Side-chain changes in a minibinder against a Tetracentron sinense gag domain protein

A tryptophan lies beside a stretch of leucines and isoleucines, ringed by charged residues, at the site examined here on the retrotransposon gag domain-containing protein of Tetracentron sinense. The binder has 69 residues and presents two helices joined by a loop. All structures are computed, and each effect comes from comparing predicted interfaces, with nothing measured.

Target sequence: MKGADTKIPPKFKCPEHSKYNGKGCPLAHLKLYIGSLSDFIDNEPLLLQLFQRSLTEEALDWYSTIDHTKLKVWRDPAEVFLDHFRFNTTDVANRMDVQRMYKKNTETFKQYAHIWRGVAARVKHLMTETEMVSTFISTLKQPYYGYLLGYYASNFATIVHIGDGIDDEIKTGKLADYEYLHNMFEQQTAANATTKRLANGRRDNGKKEGDI

Starting binder: RRRRRRRRRRRWERLLKRYEELFEEMQDLRRNGGSTNDPTFQELMEELMDVFDEMAEVMIEEKEEAAEQ

Predicted structure:
Amino acid sequence: MKGADTKIPPKFKCPEHSKYNGKGCPLAHLKLYIGSLSDFIDNEPLLLQLFQRSLTEEALDWYSTIDHTKLKVWRDPAEVFLDHFRFNTTDVANRMDVQRMYKKNTETFKQYAHIWRGVAARVKHLMTETEMVSTFISTLKQPYYGYLLGYYASNFATIVHIGDGIDDEIKTGKLADYEYLHNMFEQQTAANATTKRLANGRRDNGKKEGDI
Amino acid sequence: RRRRRRRRRRRWERLLKRYEELFEEMQDLRRNGGSTNDPTFQELMEELMDVFDEMAEVMIEEKEEAAEQ
Repeated sequence: MKGADTKIPPKFKCPEHSKYNGKGCPLAHLKLYIGSLSDFIDNEPLLLQLFQRSLTEEALDWYSTIDHTKLKVWRDPAEVFLDHFRFNTTDVANRMDVQRMYKKNTETFKQYAHIWRGVAARVKHLMTETEMVSTFISTLKQPYYGYLLGYYASNFATIVHIGDGIDDEIKTGKLADYEYLHNMFEQQTAANATTKRLANGRRDNGKKEGDI
Repeated sequence: RRRRRRRRRRRWERLLKRYEELFEEMQDLRRNGGSTNDPTFQELMEELMDVFDEMAEVMIEEKEEAAEQ
């Protein structure tokens, strides 16, 4: 049942401000929304109508799934919005978080890469593919860092595939298969002599400090 | 832990009720012909913005407590 006569101005212009995409603080969004519409705070039909326009991406998708016939006063959508995003969207990472991560000795390369990508996806200003690859490589230690230095132009999936392969070679001892590694390296990067040194010399030291 | 959680829940409920009261007072002022430039309306809006900030603090505390587990 509609509540009151409409008070929508004939030439109303929607305020310009960033839309809420489901990430970040939902209360910050409500502050901006209510503040921008203070002149119309007594016009609940307008507040209800414009609230949907203030949402985008994941937040708009969610809002389109709820039963709008039960949203009759401004309190209804505000409360449902806060309840939904209070539990689902409060964990926003910054770039320092992804830069300070490191692979633990208890993790495979693939496990670390997936954890890292999950955190990177929540960085407030989305990273380009190039930024993700370069930042991810910068968090790595040997032997991964040395092998992956030449792949800044690659995509993230390729980096994960190569790092997973390095794990397999370490676990199986096939790092002694110099000809296989040499042929693979020649195909991927011809300019870096560091890989040849790593393949040649480090196995017979008896060390396993994680340099392999 | 349980005592922090109960205190936080009661604070959230008080803040939500205060938000509703402030919002209704601003609506009533407008329905009675009050201007949004009126100092009374501006004071209510400022107080509402403070309530939203306090609610955000509660959300941060809740997330921090969950991370301790």

Initially, the binder's first helix runs past target Trp74, Arg75 and Ile41, its loop meets target Asp39, and its second helix crosses target Ile34, Lys31 and Leu27 toward Arg86. Every change is made in the binder and compared with the parent sequence, the best design up to that point.

Design 1. Introduced together, Phe23Val and Met45Gly are a large setback for predicted binding. Binder Phe23, in the first helix, sits among target Ile34, Ile41, Leu47 and Trp74, while Met45 covers target Ile34 and Ser38 from the second. The variant cannot be placed reliably. Both changes remove hydrophobic bulk, and glycine also favors helices poorly, so either could be responsible.

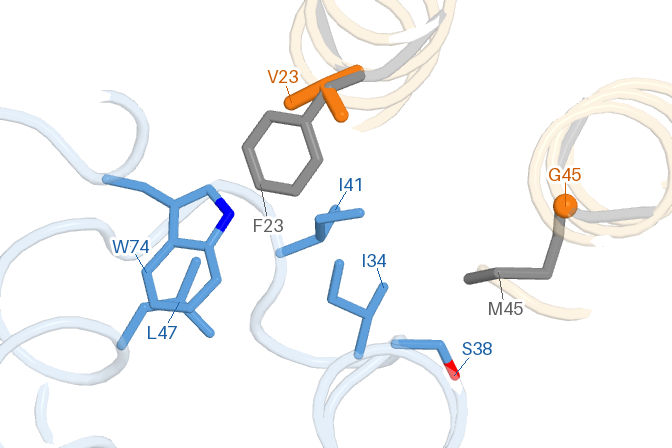
Phe23Val and Met45Gly overlaid on the parent's pose near target Ile34, Ile41 and Trp74, with old side chains gray, new ones orange and target residues blue. Here and below, any dashes link polar atoms that lie close in one sampled model; only those that persist from model to model count as bonds in the text.

Design 2. On the matter of Glu20Val and Ala56Leu, predicted binding suffers. Valine still touches target Arg75 but gives up the glutamate's salt bridge. Leu56 keeps the contact with target Leu27 and reaches Val92. The lost charge pair plausibly outweighs this added hydrophobic contact.

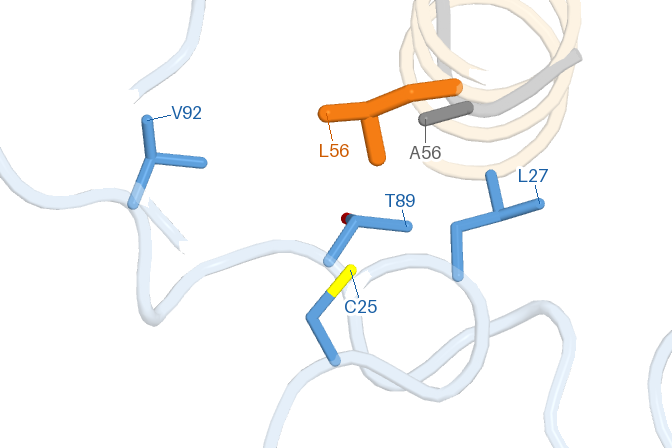
Ala56Leu with target Cys25, Leu27, Thr89 and Val92.

Design 3. With Thr36Met and Phe52Ile, modelled binding weakens sharply. In the parent, loop residue Thr36 hydrogen-bonds to target Asp39, and Phe52 rests against target Leu27, Leu30, Lys31 and Ile34. No dependable pose emerges. Methionine lacks the hydroxyl for that bond, and the shorter, branched isoleucine may fit the hydrophobic patch poorly.

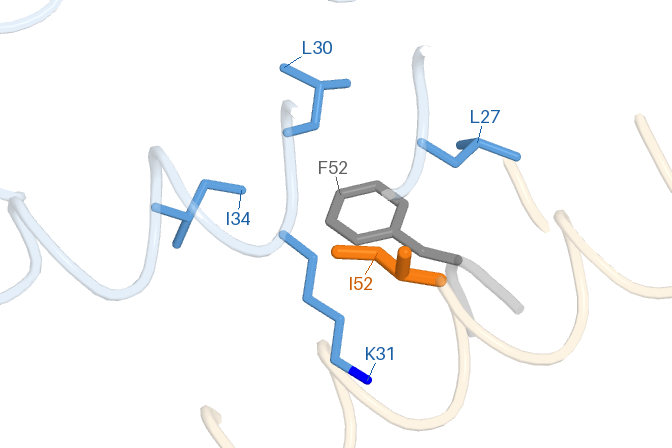
Phe52Ile with target Leu27, Leu30, Lys31 and Ile34.

Design 4. In terms of predicted binding, the combination of Gln27Asn, Phe41Leu, Met49Gln and Lys63Arg is a long step backward from the parent sequence. Binder Gln27 normally hydrogen-bonds to target Glu44 and the Ile41 backbone, a span that asparagine may be too short to cover. The other changes disturb contacts with target Ser38 and Ile41 (from Phe41), Lys31 (from Met49) and Thr90 (from Lys63). The placement becomes uncertain, and no single cause can be picked out.

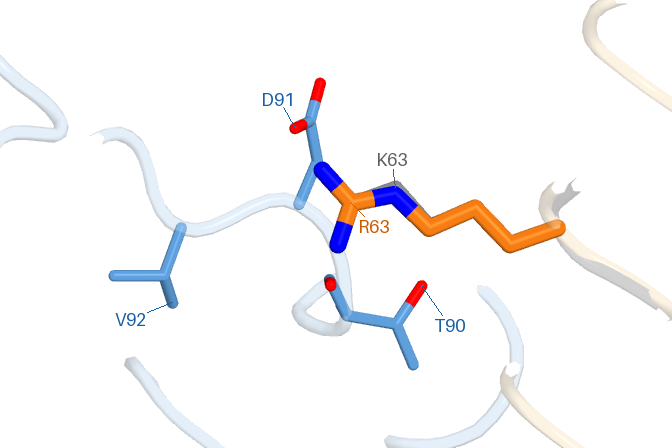
Lys63Arg overlaid on the parent's pose near target Thr90, Asp91 and Val92.

Design 5. Introduced into this binder, Arg30Tyr and Phe52Tyr are a major setback for expected binding. The parent's Arg30 donates a hydrogen bond to the backbone of target Asp39 and lies along Asp42, an acidic setting suited to arginine. Tyr52 could force a hydroxyl against target Leu27, Leu30 and Ile34, although the variant's pose is too uncertain to show this.

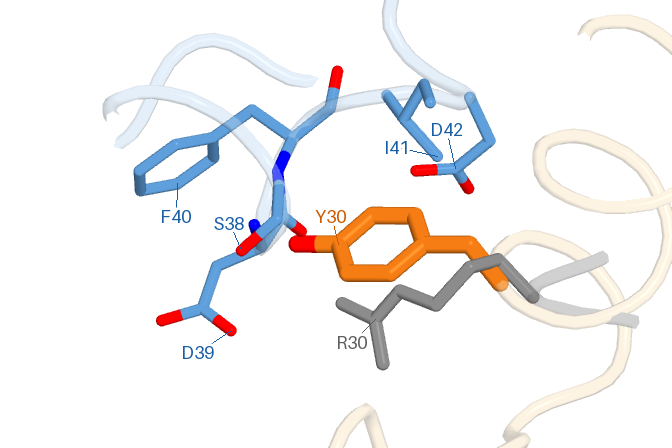
Arg30Tyr overlaid on the parent's pose near target Asp39, Ile41 and Asp42.

Design 6. On the matter of Trp12Tyr and Leu16Phe, predicted binding improves. Tyr12 leans on target Arg86 as the tryptophan does. Leu16 has no consistent partner, whereas the larger Phe16 reaches target Glu79 and Leu82, and binder Glu20 no longer sits close to the like-charged Glu79. The new ring contact is the likelier source of the gain, though it is not tested alone. Both changes enter the parent sequence.

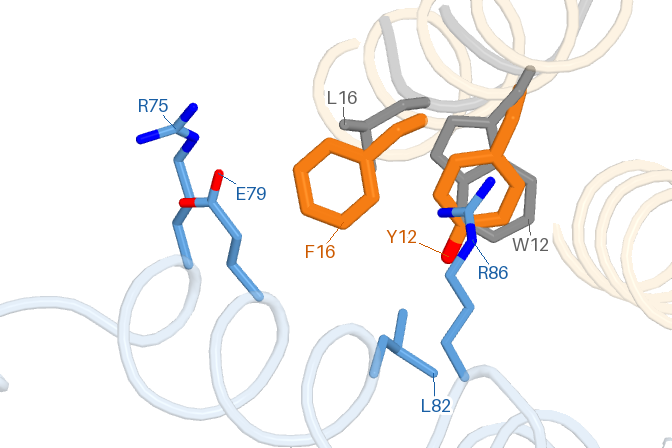
Leu16Phe and Trp12Tyr with target Arg75, Glu79, Leu82 and Arg86.

Design 7. With Phe41Ser, Met55Ile, Ile60Gln and Lys63His, computed binding weakens greatly. All lie in the second helix, where the parent's Phe41 covers target Ser38 and Ile41, Met55 meets Leu27, Lys63 meets Asp91, and Ile60 has no regular partner. The variant finds no trustworthy position, perhaps because hydrophobic contacts are altered at separate points along one helix.

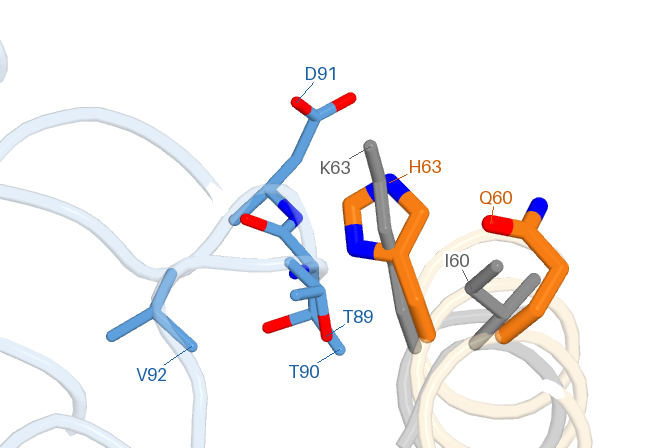
Lys63His and Ile60Gln overlaid on the parent's pose near target Thr89, Thr90 and Asp91.

Design 8. In terms of modelled binding, Arg31Lys with Phe41Ser is a step backward. Binder Arg31 only grazes target Asp42 and Glu44 in this parent, and lysine keeps the charge while resting on Asp42. Ser41 loses the ring's contacts with target Ser38 and Ile41, the more probable cost. Since the pose survives, the other changes in design 7 probably contribute to its larger decline.

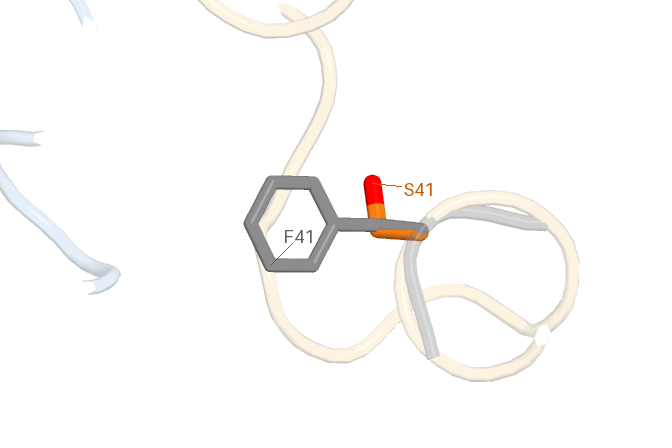
Phe41Ser, with no target residue near enough to be drawn.

Design 9. Introduced together, Met26Leu and Phe52Met are an improvement for predicted binding. Leu26 retains target Ile41, and Met52 retains target Leu27, Leu30, Lys31 and Ile34. Elsewhere, binder Tyr19 gains contact with Ile34 and Met59 with Leu82. A flexible, unbranched methionine may let the helices settle more closely than the other residues tried at position 52, but Leu26 could equally deserve credit. Both changes are carried forward.

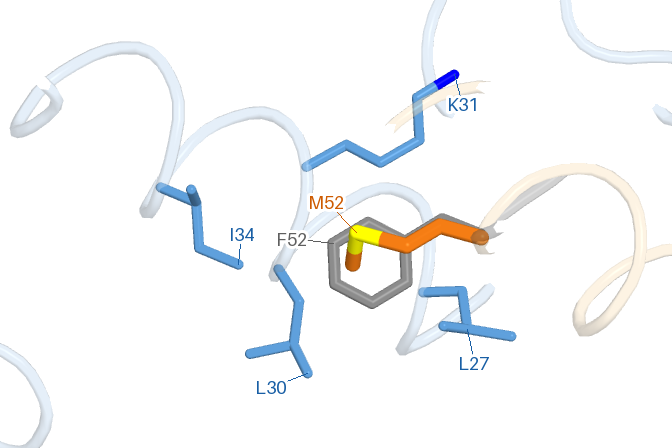
Phe52Met with target Leu27, Leu30, Lys31 and Ile34.

Design 10. On the matter of Tyr19Phe and Arg30Gly, expected binding suffers. Phe19 stays against target Ile34 and Trp74 but lacks the hydroxyl that hydrogen-bonds to Trp74. Gly30 gives up the bond to the Asp39 backbone and nearly all contact with that target loop. The salt bridge from binder Glu20 to target Arg75 also disappears, so several polar losses probably add up.

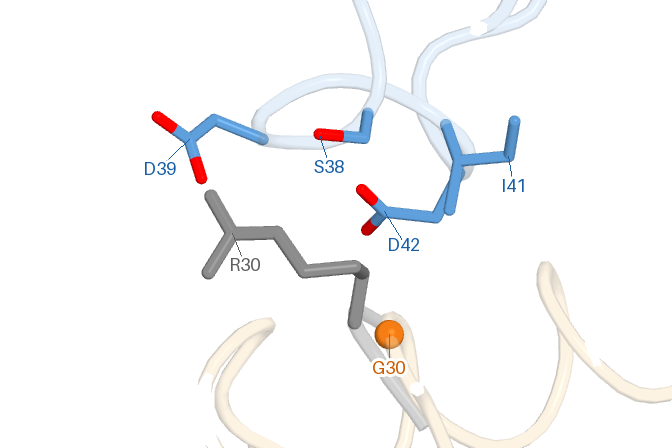
Arg30Gly with target Ser38, Asp39, Ile41 and Asp42.

Design 11. With Asp53Tyr and Ile60Ala, predicted binding weakens markedly. Tyr53 touches target Leu27 and Lys124, but the aspartate's salt bridge to target Lys31 is gone. Position 60 has little contact before or after, with alanine just brushing target Thr89. This suggests that pairing the charge of Lys31 matters more than adding aromatic surface.

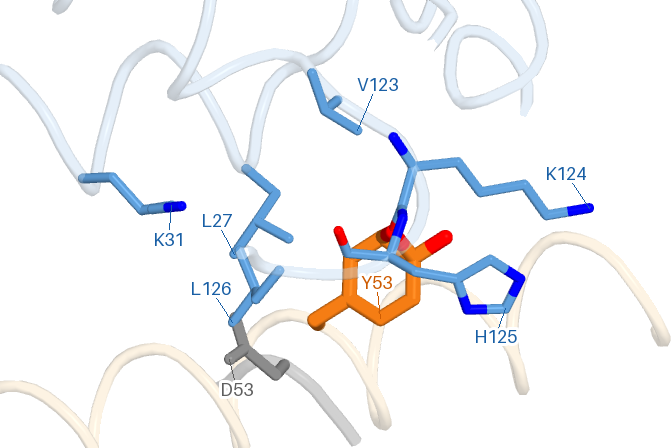
Asp53Tyr with target Leu27, Lys31, Lys124 and His125.

Design 12. In terms of computed binding, Gln27Thr with Arg31His falls far behind the parent sequence. Thr27 remains beside target Ile41 and Asp42 but makes neither of the glutamine's hydrogen bonds, to the Ile41 backbone or to Glu44. His31 is as peripheral as the arginine, and binder Phe16 loses target Leu82. Insufficient reach at position 27 is a reasonable explanation, and one that also fits the asparagine of design 4.

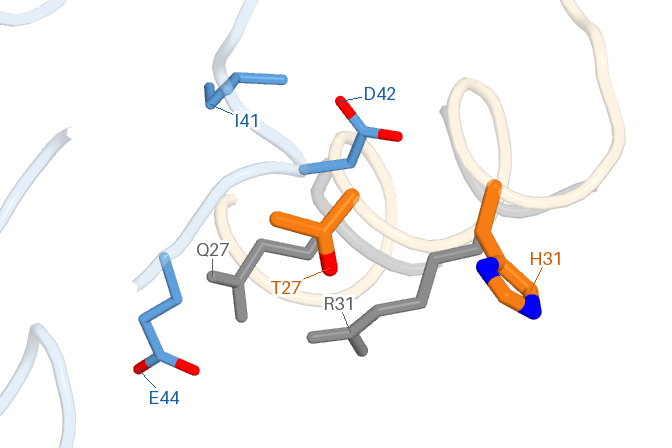
Gln27Thr and Arg31His with target Ile41, Asp42 and Glu44.

Design 13. Introduced into this binder, Gln27Lys and Glu64Arg are neutral for predicted binding. Lys27 trades the glutamine's hydrogen bonds for a salt bridge to target Glu44, and Arg64 pairs with target Asp91 from a previously idle position. These gains may be offset elsewhere: binder Glu24 approaches the like-charged Glu44, and Tyr12, Phe16 and Phe23 lose target Arg86, Leu82 and Ile34, respectively. The parent stays as it is.

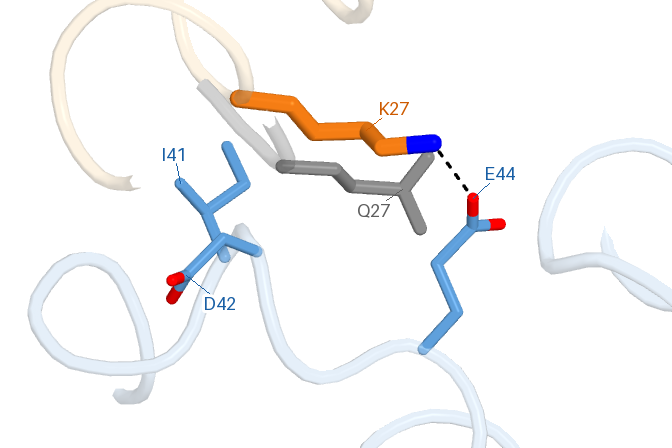
Gln27Lys with target Ile41, Asp42 and Glu44.

Design 14. On the matter of Gln27Lys and Met59Gln, modelled binding is essentially unaffected. Lys27 again pairs with target Glu44, with the same losses along the first helix, suggesting that a long polar residue can stand in for glutamine. Gln59 leaves the methionine's contacts with target Pro26 and Leu27, stays beside Arg86, and hydrogen-bonds to Thr89 and the Leu82 backbone. The exchange appears roughly even, and neither change is adopted here.

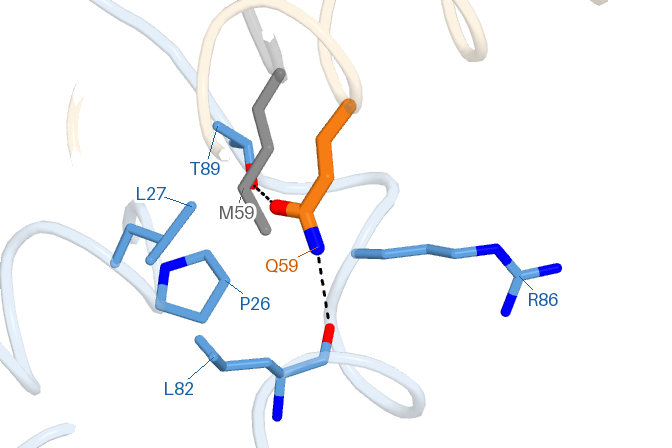
Met59Gln with target Pro26, Leu27, Leu82, Arg86 and Thr89.

Design 15. With Arg9Gln, Thr36Ala, Met49Gln and Glu62Tyr, expected binding weakens. Position 9 has no lasting target contact either way. Ala36 loses the hydrogen bond to target Asp39, Gln49 shifts from target Lys31 to Leu126, and Tyr62 only skims target Arg86 and Phe87, where glutamate forms a salt bridge to the arginine. The missing polar pairings are plausible causes.

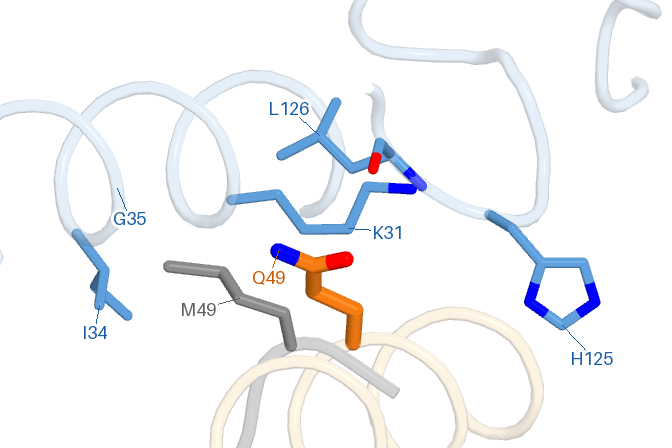
Met49Gln with target Lys31, Ile34, His125 and Leu126.

Design 16. In terms of predicted binding, the set of Tyr12Leu, Tyr19Gln, Met55Phe and Lys63Arg is a large step backward. It removes the rings that meet target Arg86 (Tyr12) and Ile34 and Trp74 (Tyr19), and puts a rigid ring where Met55 meets target Leu27. The parent's Lys63 has only slight contact with target Thr89 and Thr90. No credible pose results, leaving the cause unresolved.

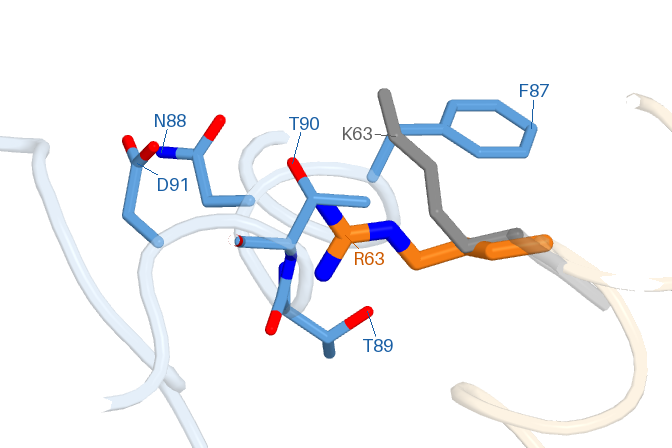
Lys63Arg overlaid on the parent's pose near target Phe87, Thr89 and Thr90.

Design 17. Introduced together, Glu13Tyr, Glu20Asp, Ala56Glu and Met59Gln are an improvement for predicted binding. Tyr13 makes no regular contact, and Asp20 preserves the salt bridge to target Arg75. Glu56 keeps target Leu27, reaches Cys25 and adds a salt bridge to Lys31, while Gln59 again bonds to the Leu82 backbone. Binder Tyr12 and Phe16 lose target Arg86 and Leu82. The added charge pair is an attractive explanation, consistent with design 11, but it is not isolated. All four changes are kept.

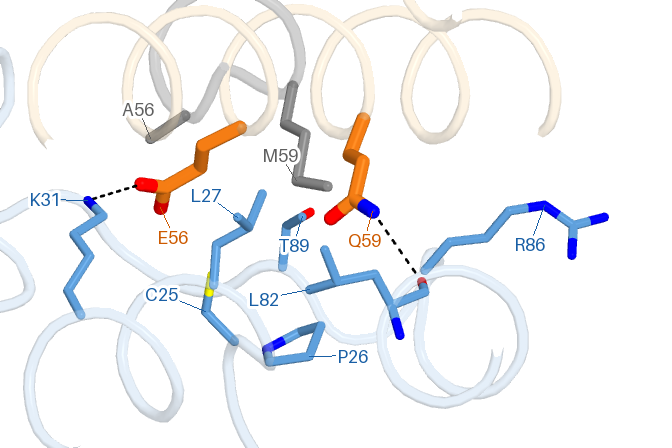
Met59Gln and Ala56Glu with target Cys25, Leu27, Lys31, Leu82 and Arg86.

Design 17 is the best overall, with a confidently modelled interface and predicted binding far better than that of the starting binder. It carries Trp12Tyr, Glu13Tyr, Leu16Phe, Glu20Asp, Met26Leu, Phe52Met, Ala56Glu and Met59Gln.

Final binder: RRRRRRRRRRRYYRLFKRYDELFEELQDLRRNGGSTNDPTFQELMEELMDVMDEMEEVQIEEKEEAAEQ

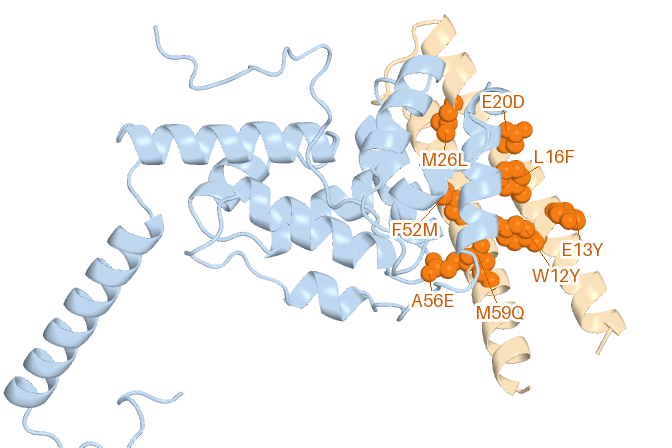
The final complex, with the target pale blue, the binder pale orange and side chains that differ from the start as orange spheres.

For this target, the predictions favor a hydrophobic center with matched polar partners around it, although every inference rests on changes made in groups. Binder Phe23, Leu26, Phe41, Met45, Met52 and Met55 cover the surface formed by target Leu27, Leu30, Ile34, Ile41, Leu47 and Trp74. Tyr19 adds a ring and a hydrogen bond to Trp74, and Phe16 lies against target Arg75 and Glu79.

Around this center, the models favor acidic binder residues at position 20 for target Arg75, at 53 and 56 for Lys31, and at 62 for Arg86. The acidic stretch from target Asp39 to Glu44 is best met by hydrogen-bond donors: a long glutamine or lysine at binder position 27, arginine at 30 and threonine at 36. Position 59 accepts methionine or glutamine. The predictions argue against shrinking the central hydrophobic residues, shortening position 27, placing isoleucine or tyrosine at 52, and trading salt bridges for bulk.